# Nanobody design against a YHS domain-containing protein

The target was a YHS domain-containing protein from Alphaproteobacteria.

Target sequence: MNMFKTVVSAAFVSVGLATSALAAGVEINASSTGLALQGYDPVAYFTEGAPTKGDWQITTTYDDATYRFASKEHKELFEADPQAYLPAYGGYCAFGAAMGFKFDGDPSYWRIVDDKLYLNLSQSIQQRWEGDIPGFITQADGNWTNIALEDPAALLGQ

Starting nanobody, numbered sequentially along the chain: QVQLVESGGGLVQTGGSLRLSCAASGRTDDIIRVGWFRQAPGKEREFVSSIILLADLTFYANSVKGRFTISRDNAKNTVYLQMNSLKAEDTAVYYCAATVNPGPRGRDPSSYTYWGQGTQVTVSS

Predicted complex (target, then binder):
């Protein structure tokens, strides 16, 4: 009987871990270990204007996702105001979100619009998105309220 | 508005191959997913394969996996179904379909907005 309660507690911990993995792998585009942005520095887009890999030793956890930074200064800037640097749509592809999907945003295909970071999954998708940035942002913003908590795989219709 | 036209059907012997084409015209930039469906006489329309165009993600019915390949040529607004190792059970009218809406029911014909007229595939021994 205590072993069933322990198993239920472990299952409850598993639900908690699934909830954390769900948050880190559902609303936020993150690896199975919780790494966001493939380890690219979210602050560097704003300060350096370029995709910059973060140092594995310079990190913070925010909303159960791990972010890496190229410098301690960038880490401090992020920690002071995460919302200033977080990518739109959890770091999923902005064009994909406009189409109702959660595909990985590629850190190399980025743009800042009105002080917000947007990622896309490829060069061709970035070019298509740039053909009507305000329209695709409006559509993605509308879709995001319905898909933010949906499992990316569930949106594929299988 | 989207229009779809299938081609490439015909008569082929068991073990043979055919390539079906689905040419799209109209507002093709709105297309999110293209699917292939088939309907044999006396049977319901069944899912064969689909592709999510944004990421080139492909899906297959278990009965065709390993034998059929869906692909696309974005420059021609055309989706292909390469059918290899054909069996008598593959005999059907094949339809391409497109949707402009996302959704979880990509295997369900009712989730697709636009349909082609169909092309007959007949596999004889």
């Amino acid at each position: 009987m205590n072993m069933f309660k322990t198993v239920v507690s472990a299952a409850f911990v598993s639900v908690g871990l699934a909830t954390s993995a769900l948050a880190a792998g559902v609303e936020i585009n993150a690896s199975s270990t919780g790494l966001a942005l493939q380890g690219y520095d979210p602050v560097a887009y704003f300060t350096e204007g370029a995709p910059t890999k973060g140092d594995w030793q310079i990190t913070t956890t925010y909303d159960d996702a791990t972010y890496r930074f190229a410098s301690k200064e960038h880490k401090e800037l992020f920690e002071a105001d995460p919302q200033a640097y977080l990518p739109a749509y959890g770091g999923y592809c902005a064009f994909g979100a406009a189409m109702g999907f959660k595909f990985d945003g590629d850190p190399s295909y980025w743009r800042i619009v009105d002080d917000k970071l947007y990622l896309n999954l490829s060069q061709s998708i970035q070019q298509r998105w740039e053909g009507d940035i305000p329209g695709f942002i409006t559509q993605a913003d509308g879709n995001w309220t319905n898909i933010a908590l949906e499992d990316p795989a569930a949106l594929l219709g299988q | 508005q989207v229009q779809l036209v299938e081609s490439g059907g015909g008569l082929v012997q068991t073990g043979g191959s055919l390539r079906l084409s689905c040419a799209a015209s109209g507002r093709t930039d709105d297309i999110i997913r293209v699917g292939w469906f088939r309907q044999a006489p006396g049977k319901e329309r069944e899912f064969v394969s689909s592709i999510i165009l944004l990421a080139d993600l492909t899906f297959y019915a278990n009965s065709v996996k390993g034998r059929f390949t869906i692909s696309r040529d974005n420059a021609k607004n055309t989706v292909y179904l390469q059918m290899n190792s054909l069996k008598a059970e593959d005999t059907a009218v094949y339809y391409c379909a497109a949707t402009v809406n996302p959704g979880p029911r990509g295997r369900d014909p009712s989730s697709y907005t636009y349909w082609g007229q169909g092309t007959q595939v007949t596999v004889s021994s």

All structures and binding outcomes described here were predicted by computation, and none was measured.

## Candidate 1: I32M

In the starting nanobody, the first working design, I32 of CDR1 lay against target F101. Replacing it with methionine was predicted to be deleterious. The candidate could not be placed reliably on the target and was dropped. A compact, branched side chain may have suited the aromatic ring better than a longer, more flexible one.

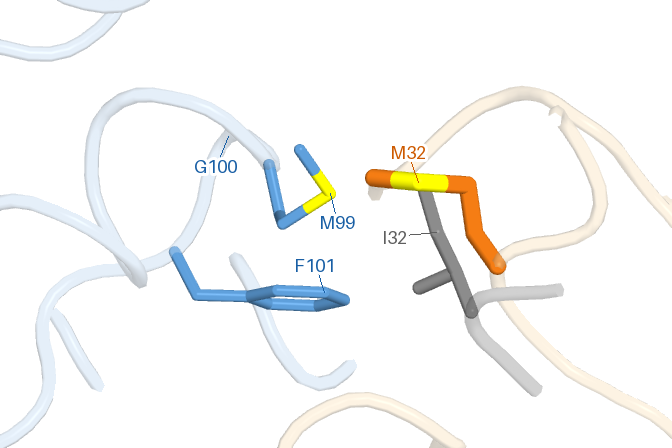
Binder mutation I32M near target M99, G100 and F101, with the old side chain in gray, the new one in orange and target residues in blue. Only one of the repeated predictions is pictured each time, with dashes for its possible hydrogen bonds; some don't hold up in repeat predictions, and the text doesn't count them.

## Candidate 2: D29S/I52L

Binder D29 in CDR1 made a backbone hydrogen bond to target R128, and I52 in CDR2 rested on target F101 and L156. Predicted affinity decreased with this pair of mutations, and the binding position became uncertain. Serine removed a negative charge near an arginine, while leucine moved the branch point of a packed side chain. Either could have been responsible.

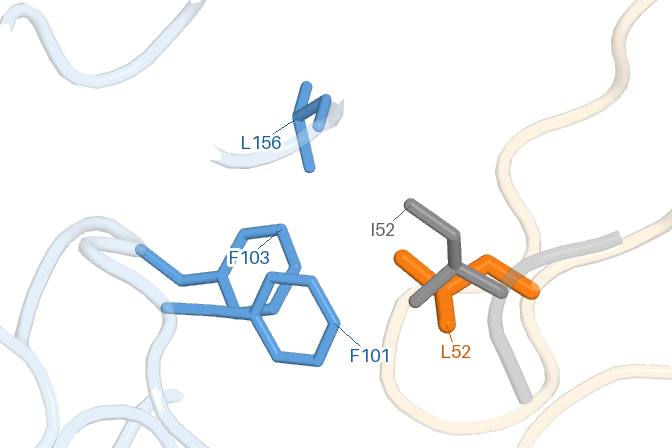
Binder mutation I52L with target F101, F103 and L156.

## Candidate 3: I52W/R105Q

These mutations replaced binder I52, the contact with target F101 and L156, and R105 in CDR3, which only grazed target G157. The result was a large predicted loss, with no dependable model of the complex. Tryptophan may have been too bulky for the space isoleucine filled, although its effect was not separated from that of R105Q.

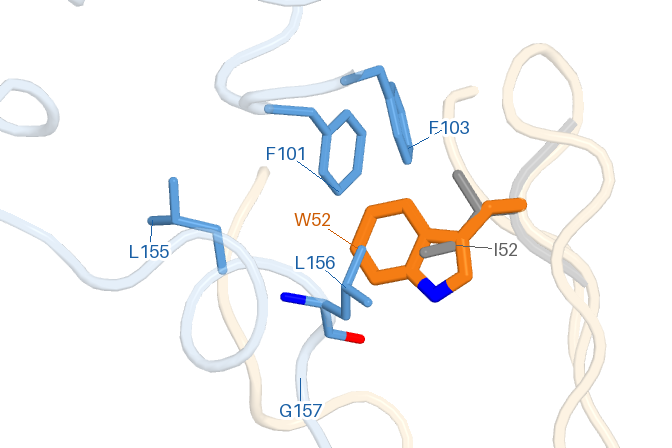
Binder mutation I52W, overlaid on the earlier design's pose, with target F101, F103 and L155 to G157.

## Candidate 4: D29N

Binder D29, with its backbone hydrogen bond to target R128, became an uncharged residue of similar shape. The mutation was predicted to be neutral and was not kept. N29 made only faint contact with R128, suggesting that neither the charge nor the hydrogen bond mattered much here.

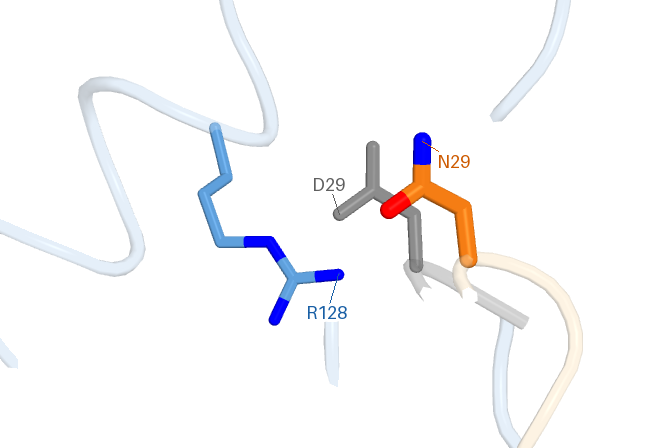
Binder mutation D29N beside target R128.

## Candidate 5: R107F

R107 in the binder's CDR3 lay against target Q158 and hydrogen-bonded to it. With phenylalanine in its place, predicted affinity stayed about the same, so the working design was unchanged. F107 rested on target G157 instead. Either the new packing made up for the lost bond, or the arginine had contributed little.

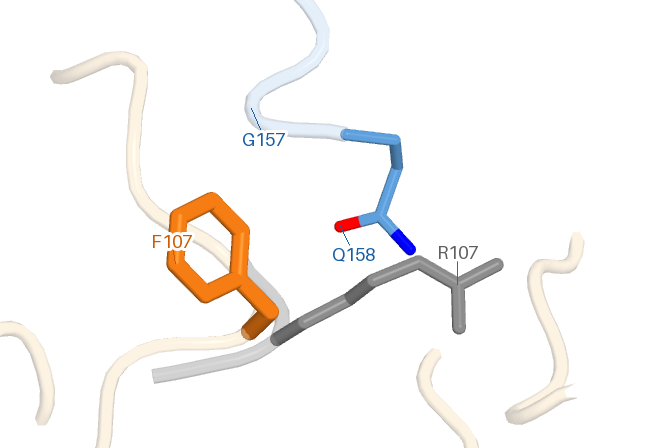
Binder mutation R107F with target G157 and Q158.

## Candidate 6: D30E/I32Y

Both mutations fell in CDR1, where D30 had no consistent contact with the target and I32 met target F101. The modelled interaction got much weaker, and no trustworthy binding arrangement emerged. Since methionine alone had also been unfavorable at binder position 32, the large tyrosine was the likelier cause, but D30E could not be excluded.

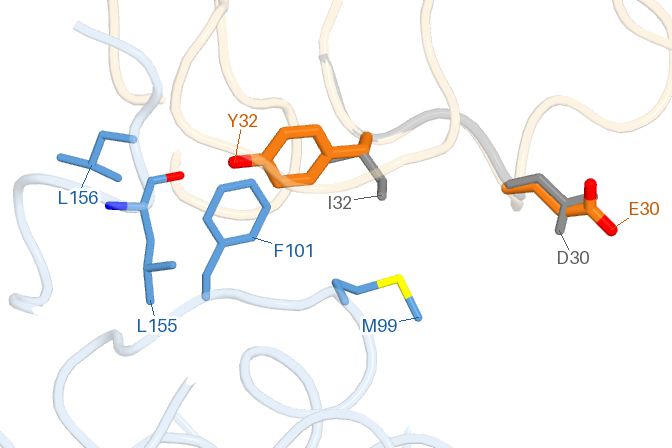
Binder mutations D30E/I32Y, overlaid on the earlier design's pose, with target M99, F101, L155 and L156.

## Candidate 7: I52T/L57F/G106A

In CDR2, I52 touched target F101 and L156, and L57 touched target F103 and L156. In CDR3, G106 formed a backbone-to-backbone hydrogen bond with target G157. Mutating them together was predicted to be strongly deleterious and left the nanobody's placement unresolved. Threonine offered less hydrophobic surface, phenylalanine needed more room, and alanine restricted a backbone that glycine had left flexible. The loss could not be assigned to any one of these.

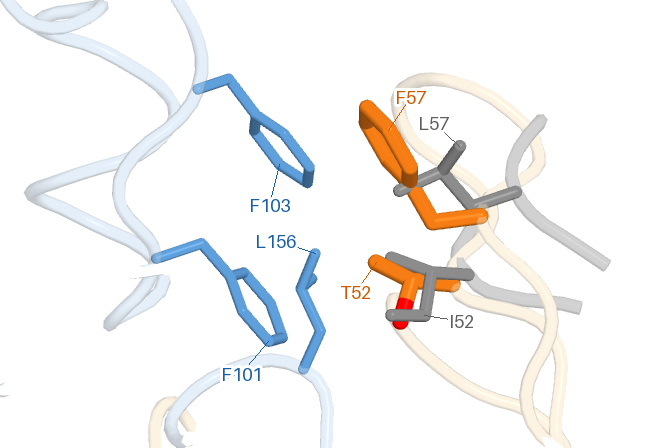
Binder mutations I52T/L57F with target F101, F103 and L156.

## Candidate 8: D30F/R33P/A55G

Binder D30 made no lasting target contact, R33 in CDR1 hydrogen-bonded to the backbone of target L156, and A55 in CDR2 sat against target F103. This combination gave a predicted loss, and the complex could not be modelled with confidence. Proline cannot donate arginine's hydrogen bond, and glycine lacks the methyl group that alanine presented to F103. Both were plausible costs, and they obscured whatever D30F did.

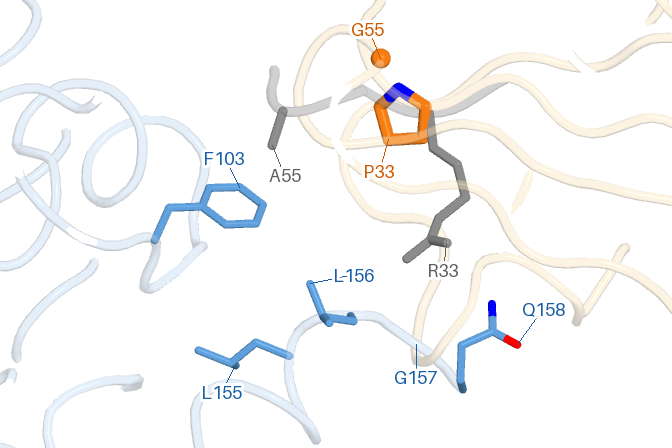
Binder mutations R33P/A55G, overlaid on the earlier design's pose, with target F103 and L155 to Q158.

## Candidate 9: D29K/R107H

The binder residues replaced here were the hydrogen-bonding partners of target R128 and Q158, respectively. Predicted affinity fell, and the model gave no clear binding position. Each site had already tolerated a different substitution, so simply losing the original side chains seemed an insufficient explanation. Repulsion between the new lysine and R128 was possible, as was a poor fit of the histidine.

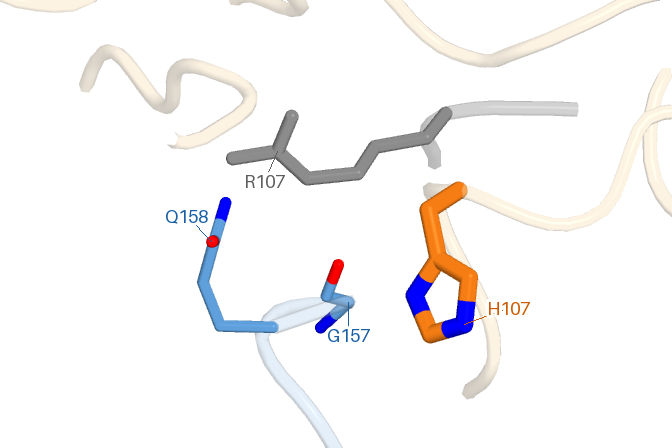
Binder mutation R107H with target G157 and Q158.

## Candidate 10: S50N/F59Y

In CDR2, S50 brushed target Q158 and F59 leaned on the same residue. The pair was predicted to be neutral, and the starting nanobody remained the working design. N50 had no persistent target contact, while Y59 kept the packing on Q158 and also reached target L156. Retaining an aromatic ring probably preserved the role of position 59, though small opposing effects could have cancelled.

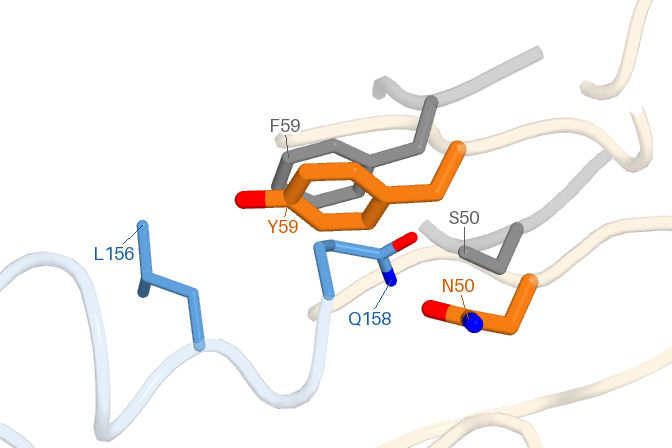
Binder mutations S50N/F59Y with target L156 and Q158.

## Candidate 11: D30Y/R107G

Binder D30 had no stable partner on the target, whereas R107 packed against target Q158 and hydrogen-bonded to it. Together the mutations were predicted to be beneficial, and this candidate became the working design.

Y30 hydrogen-bonded to target D132 and lay against target F136. Tyrosine can serve such a mixed patch with both its hydroxyl and its ring, whereas aspartate would have brought a like charge toward D132. G107 hardly touched Q158, but binder R33 and S50 now hydrogen-bonded to that residue. R33 also shifted its backbone partner from target L156 to G157. Removing the long arginine may have let the end of the target chain settle differently, although this candidate could not apportion the gain between the mutations.

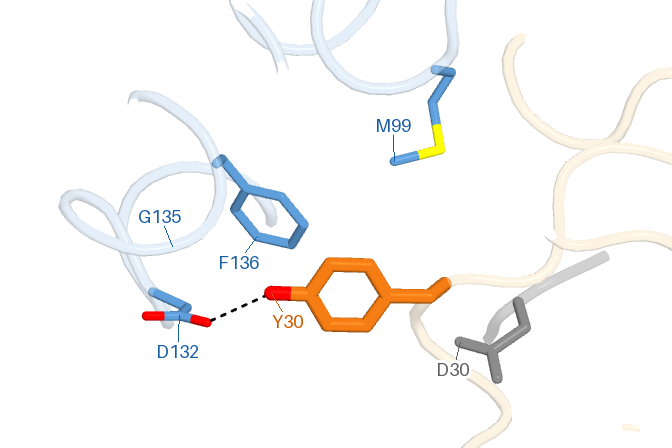
Binder mutation D30Y with target M99, D132, G135 and F136.

## Candidate 12: G107Q

Binder G107, only marginally in contact with target Q158, was changed to glutamine. The modelled interaction got weaker, so glycine stayed. Q107 did pack against Q158, but binder S50 lost its hydrogen bond to that residue and binder P104 lost its contact with target G157. Binder R33 switched back from the backbone of G157 to that of L156. The added side chain apparently disturbed a more favorable arrangement among its neighbors.

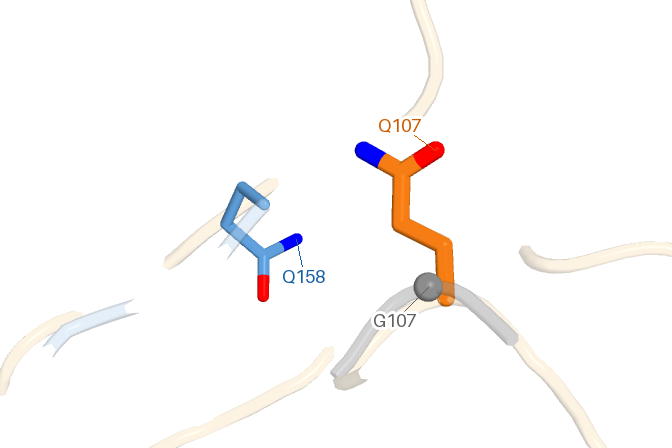
Binder mutation G107Q beside target Q158.

## Candidate 13: Y30R

Arginine replaced binder Y30, which hydrogen-bonded to target D132 and rested on target F136. Predicted affinity decreased sharply, and tyrosine was retained. R30 held no consistent target contact in this model, and binder P102 in CDR3 lost its packing on target G100. Although its charge complemented D132, the flexible arginine was probably a poor substitute for a rigid aromatic ring at this patch.

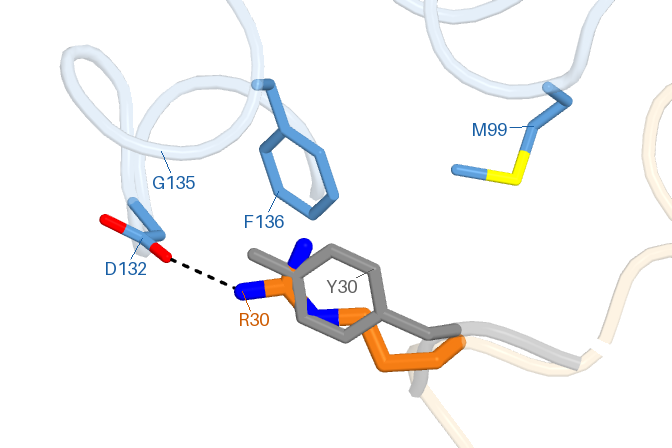
Binder mutation Y30R with target M99, D132, G135 and F136.

## Candidate 14: Y30R/L54I

This candidate again replaced binder Y30, the partner of target D132 and F136. It also changed L54 in CDR2, which sat among target F95, M99, F103, L121 and I125. The outcome was a predicted loss, milder than with Y30R alone, and the pair was not adopted.

This time R30 formed a salt bridge with D132 and touched F136, while I54 exchanged the M99 contact for one with target F101. Binder R33 reverted from the backbone of target G157 to that of L156, and binder P104 lost its contacts with G157 and Q158. Even with a salt bridge, arginine did not appear to match tyrosine. The smaller loss suggested that L54I offset some of the cost.

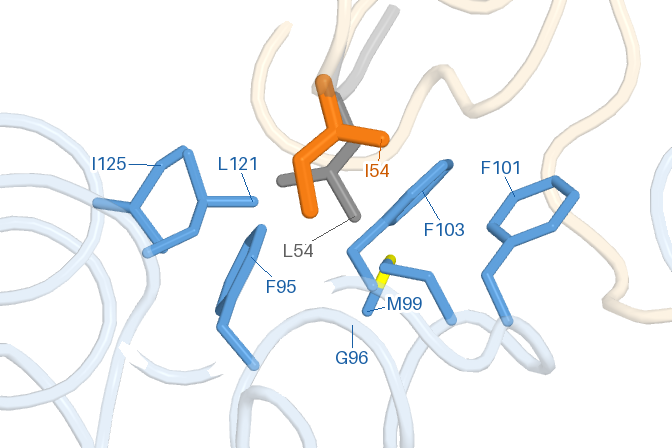
Binder mutation L54I with target F95, M99, F101, F103, L121 and I125.

## Candidate 15: Y30P/F59H

These mutations removed two aromatic contacts from the binder, that of Y30 with target D132 and F136 and that of F59 with target Q158. They were predicted to be highly deleterious, and no convincing complex was obtained. Proline had neither the reach nor the hydroxyl of tyrosine and may have distorted CDR1. The smaller, more polar histidine could have added to the loss.

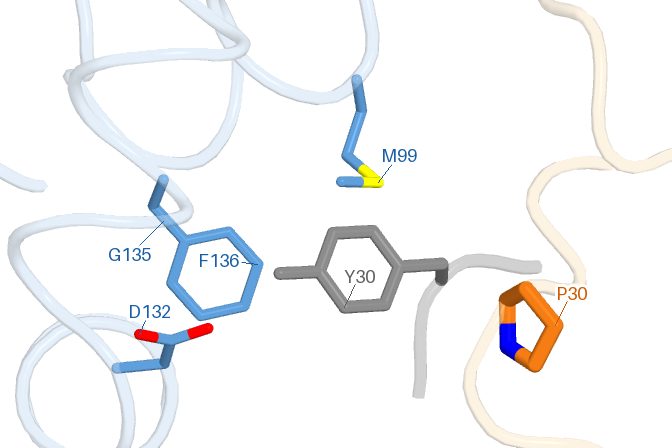
Binder mutation Y30P with target M99, D132, G135 and F136.

## Candidate 16: L54I

Binder L54, nestled among target F95, M99, F103, L121 and I125, was now mutated on its own. Predicted affinity increased, and L54I entered the working design alongside D30Y/R107G. I54 gave up M99, reached target F101 and kept the other contacts. Leucine and isoleucine have the same size and similar hydrophobicity, so the gain probably came from shape, with branching nearer the backbone fitting this aromatic-rich pocket better.

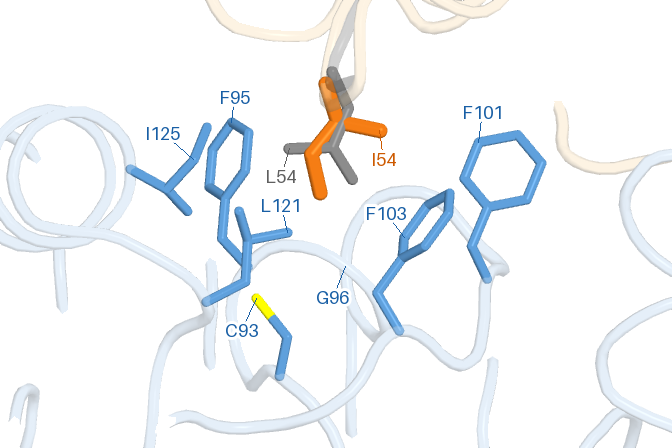
Binder mutation L54I with target F95, F101, F103, L121 and I125.

## Candidate 17: D29N/A55I/P104R

In the working design, D29 now formed a salt bridge with target R128, and A55 touched target F103. P104 in CDR3 lay on target G157 and shared a backbone hydrogen bond with target Q158. The three mutations together produced a predicted gain and were carried forward.

N29 only skimmed target F95, M99, R128 and F136, and R104 had no regular target contact. I55 packed against F103, which binder L57 no longer touched. The larger hydrophobic side chain at position 55 may have covered that ring better, but the contacts did not clearly explain the gain, and no mutation could be credited individually.

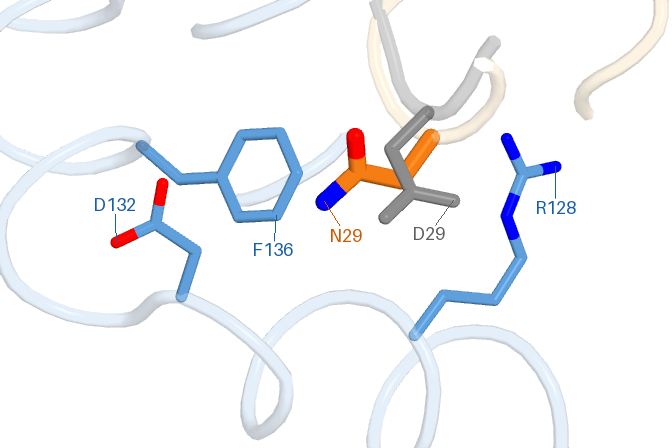
Binder mutation D29N with target R128, D132 and F136.

## The final design

Candidate 17 was the best design overall, carrying D29N/D30Y/L54I/A55I/P104R/R107G. Its predicted binding was far stronger than that of the starting nanobody, and its interface was modelled with confidence.

Final sequence: QVQLVESGGGLVQTGGSLRLSCAASGRTNYIIRVGWFRQAPGKEREFVSSIILIIDLTFYANSVKGRFTISRDNAKNTVYLQMNSLKAEDTAVYYCAATVNPGRRGGDPSSYTYWGQGTQVTVSS

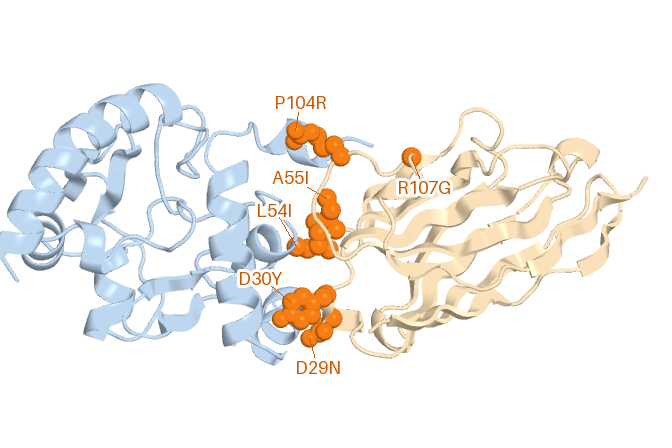
The final complex, with the target in pale blue, the binder in pale orange and side chains that differ from the start as orange spheres.

## What the predictions favored

On the target's hydrophobic surface, the predictions favored branched aliphatic side chains. Binder I54 fitted among target F95, F101, F103, L121 and I125, and did better than leucine. Binder I32 covered target M99 and F101, I52 also met F101, and I55 met F103. Every candidate that replaced I32 or I52 lost predicted affinity, most heavily those containing I32Y, I52W or I52T, although only I32M was tested alone.

At binder position 30, the models preferred tyrosine, which hydrogen-bonded to target D132 and packed against F136 and Q139. Arginine there was unfavorable, as was a candidate containing proline. Position 29 did not need a negative charge, despite the nearby target R128.

Around target G157 and Q158, the favored design offered hydrogen bonds from binder R33, S50 and the G106 backbone, with aromatic packing from F59 and framework residue F47. Binder P102 rested nearby on target G100. Glycine was preferred to glutamine at binder position 107, so the predictions argued against adding a side-chain contact there at the expense of the surrounding hydrogen bonds.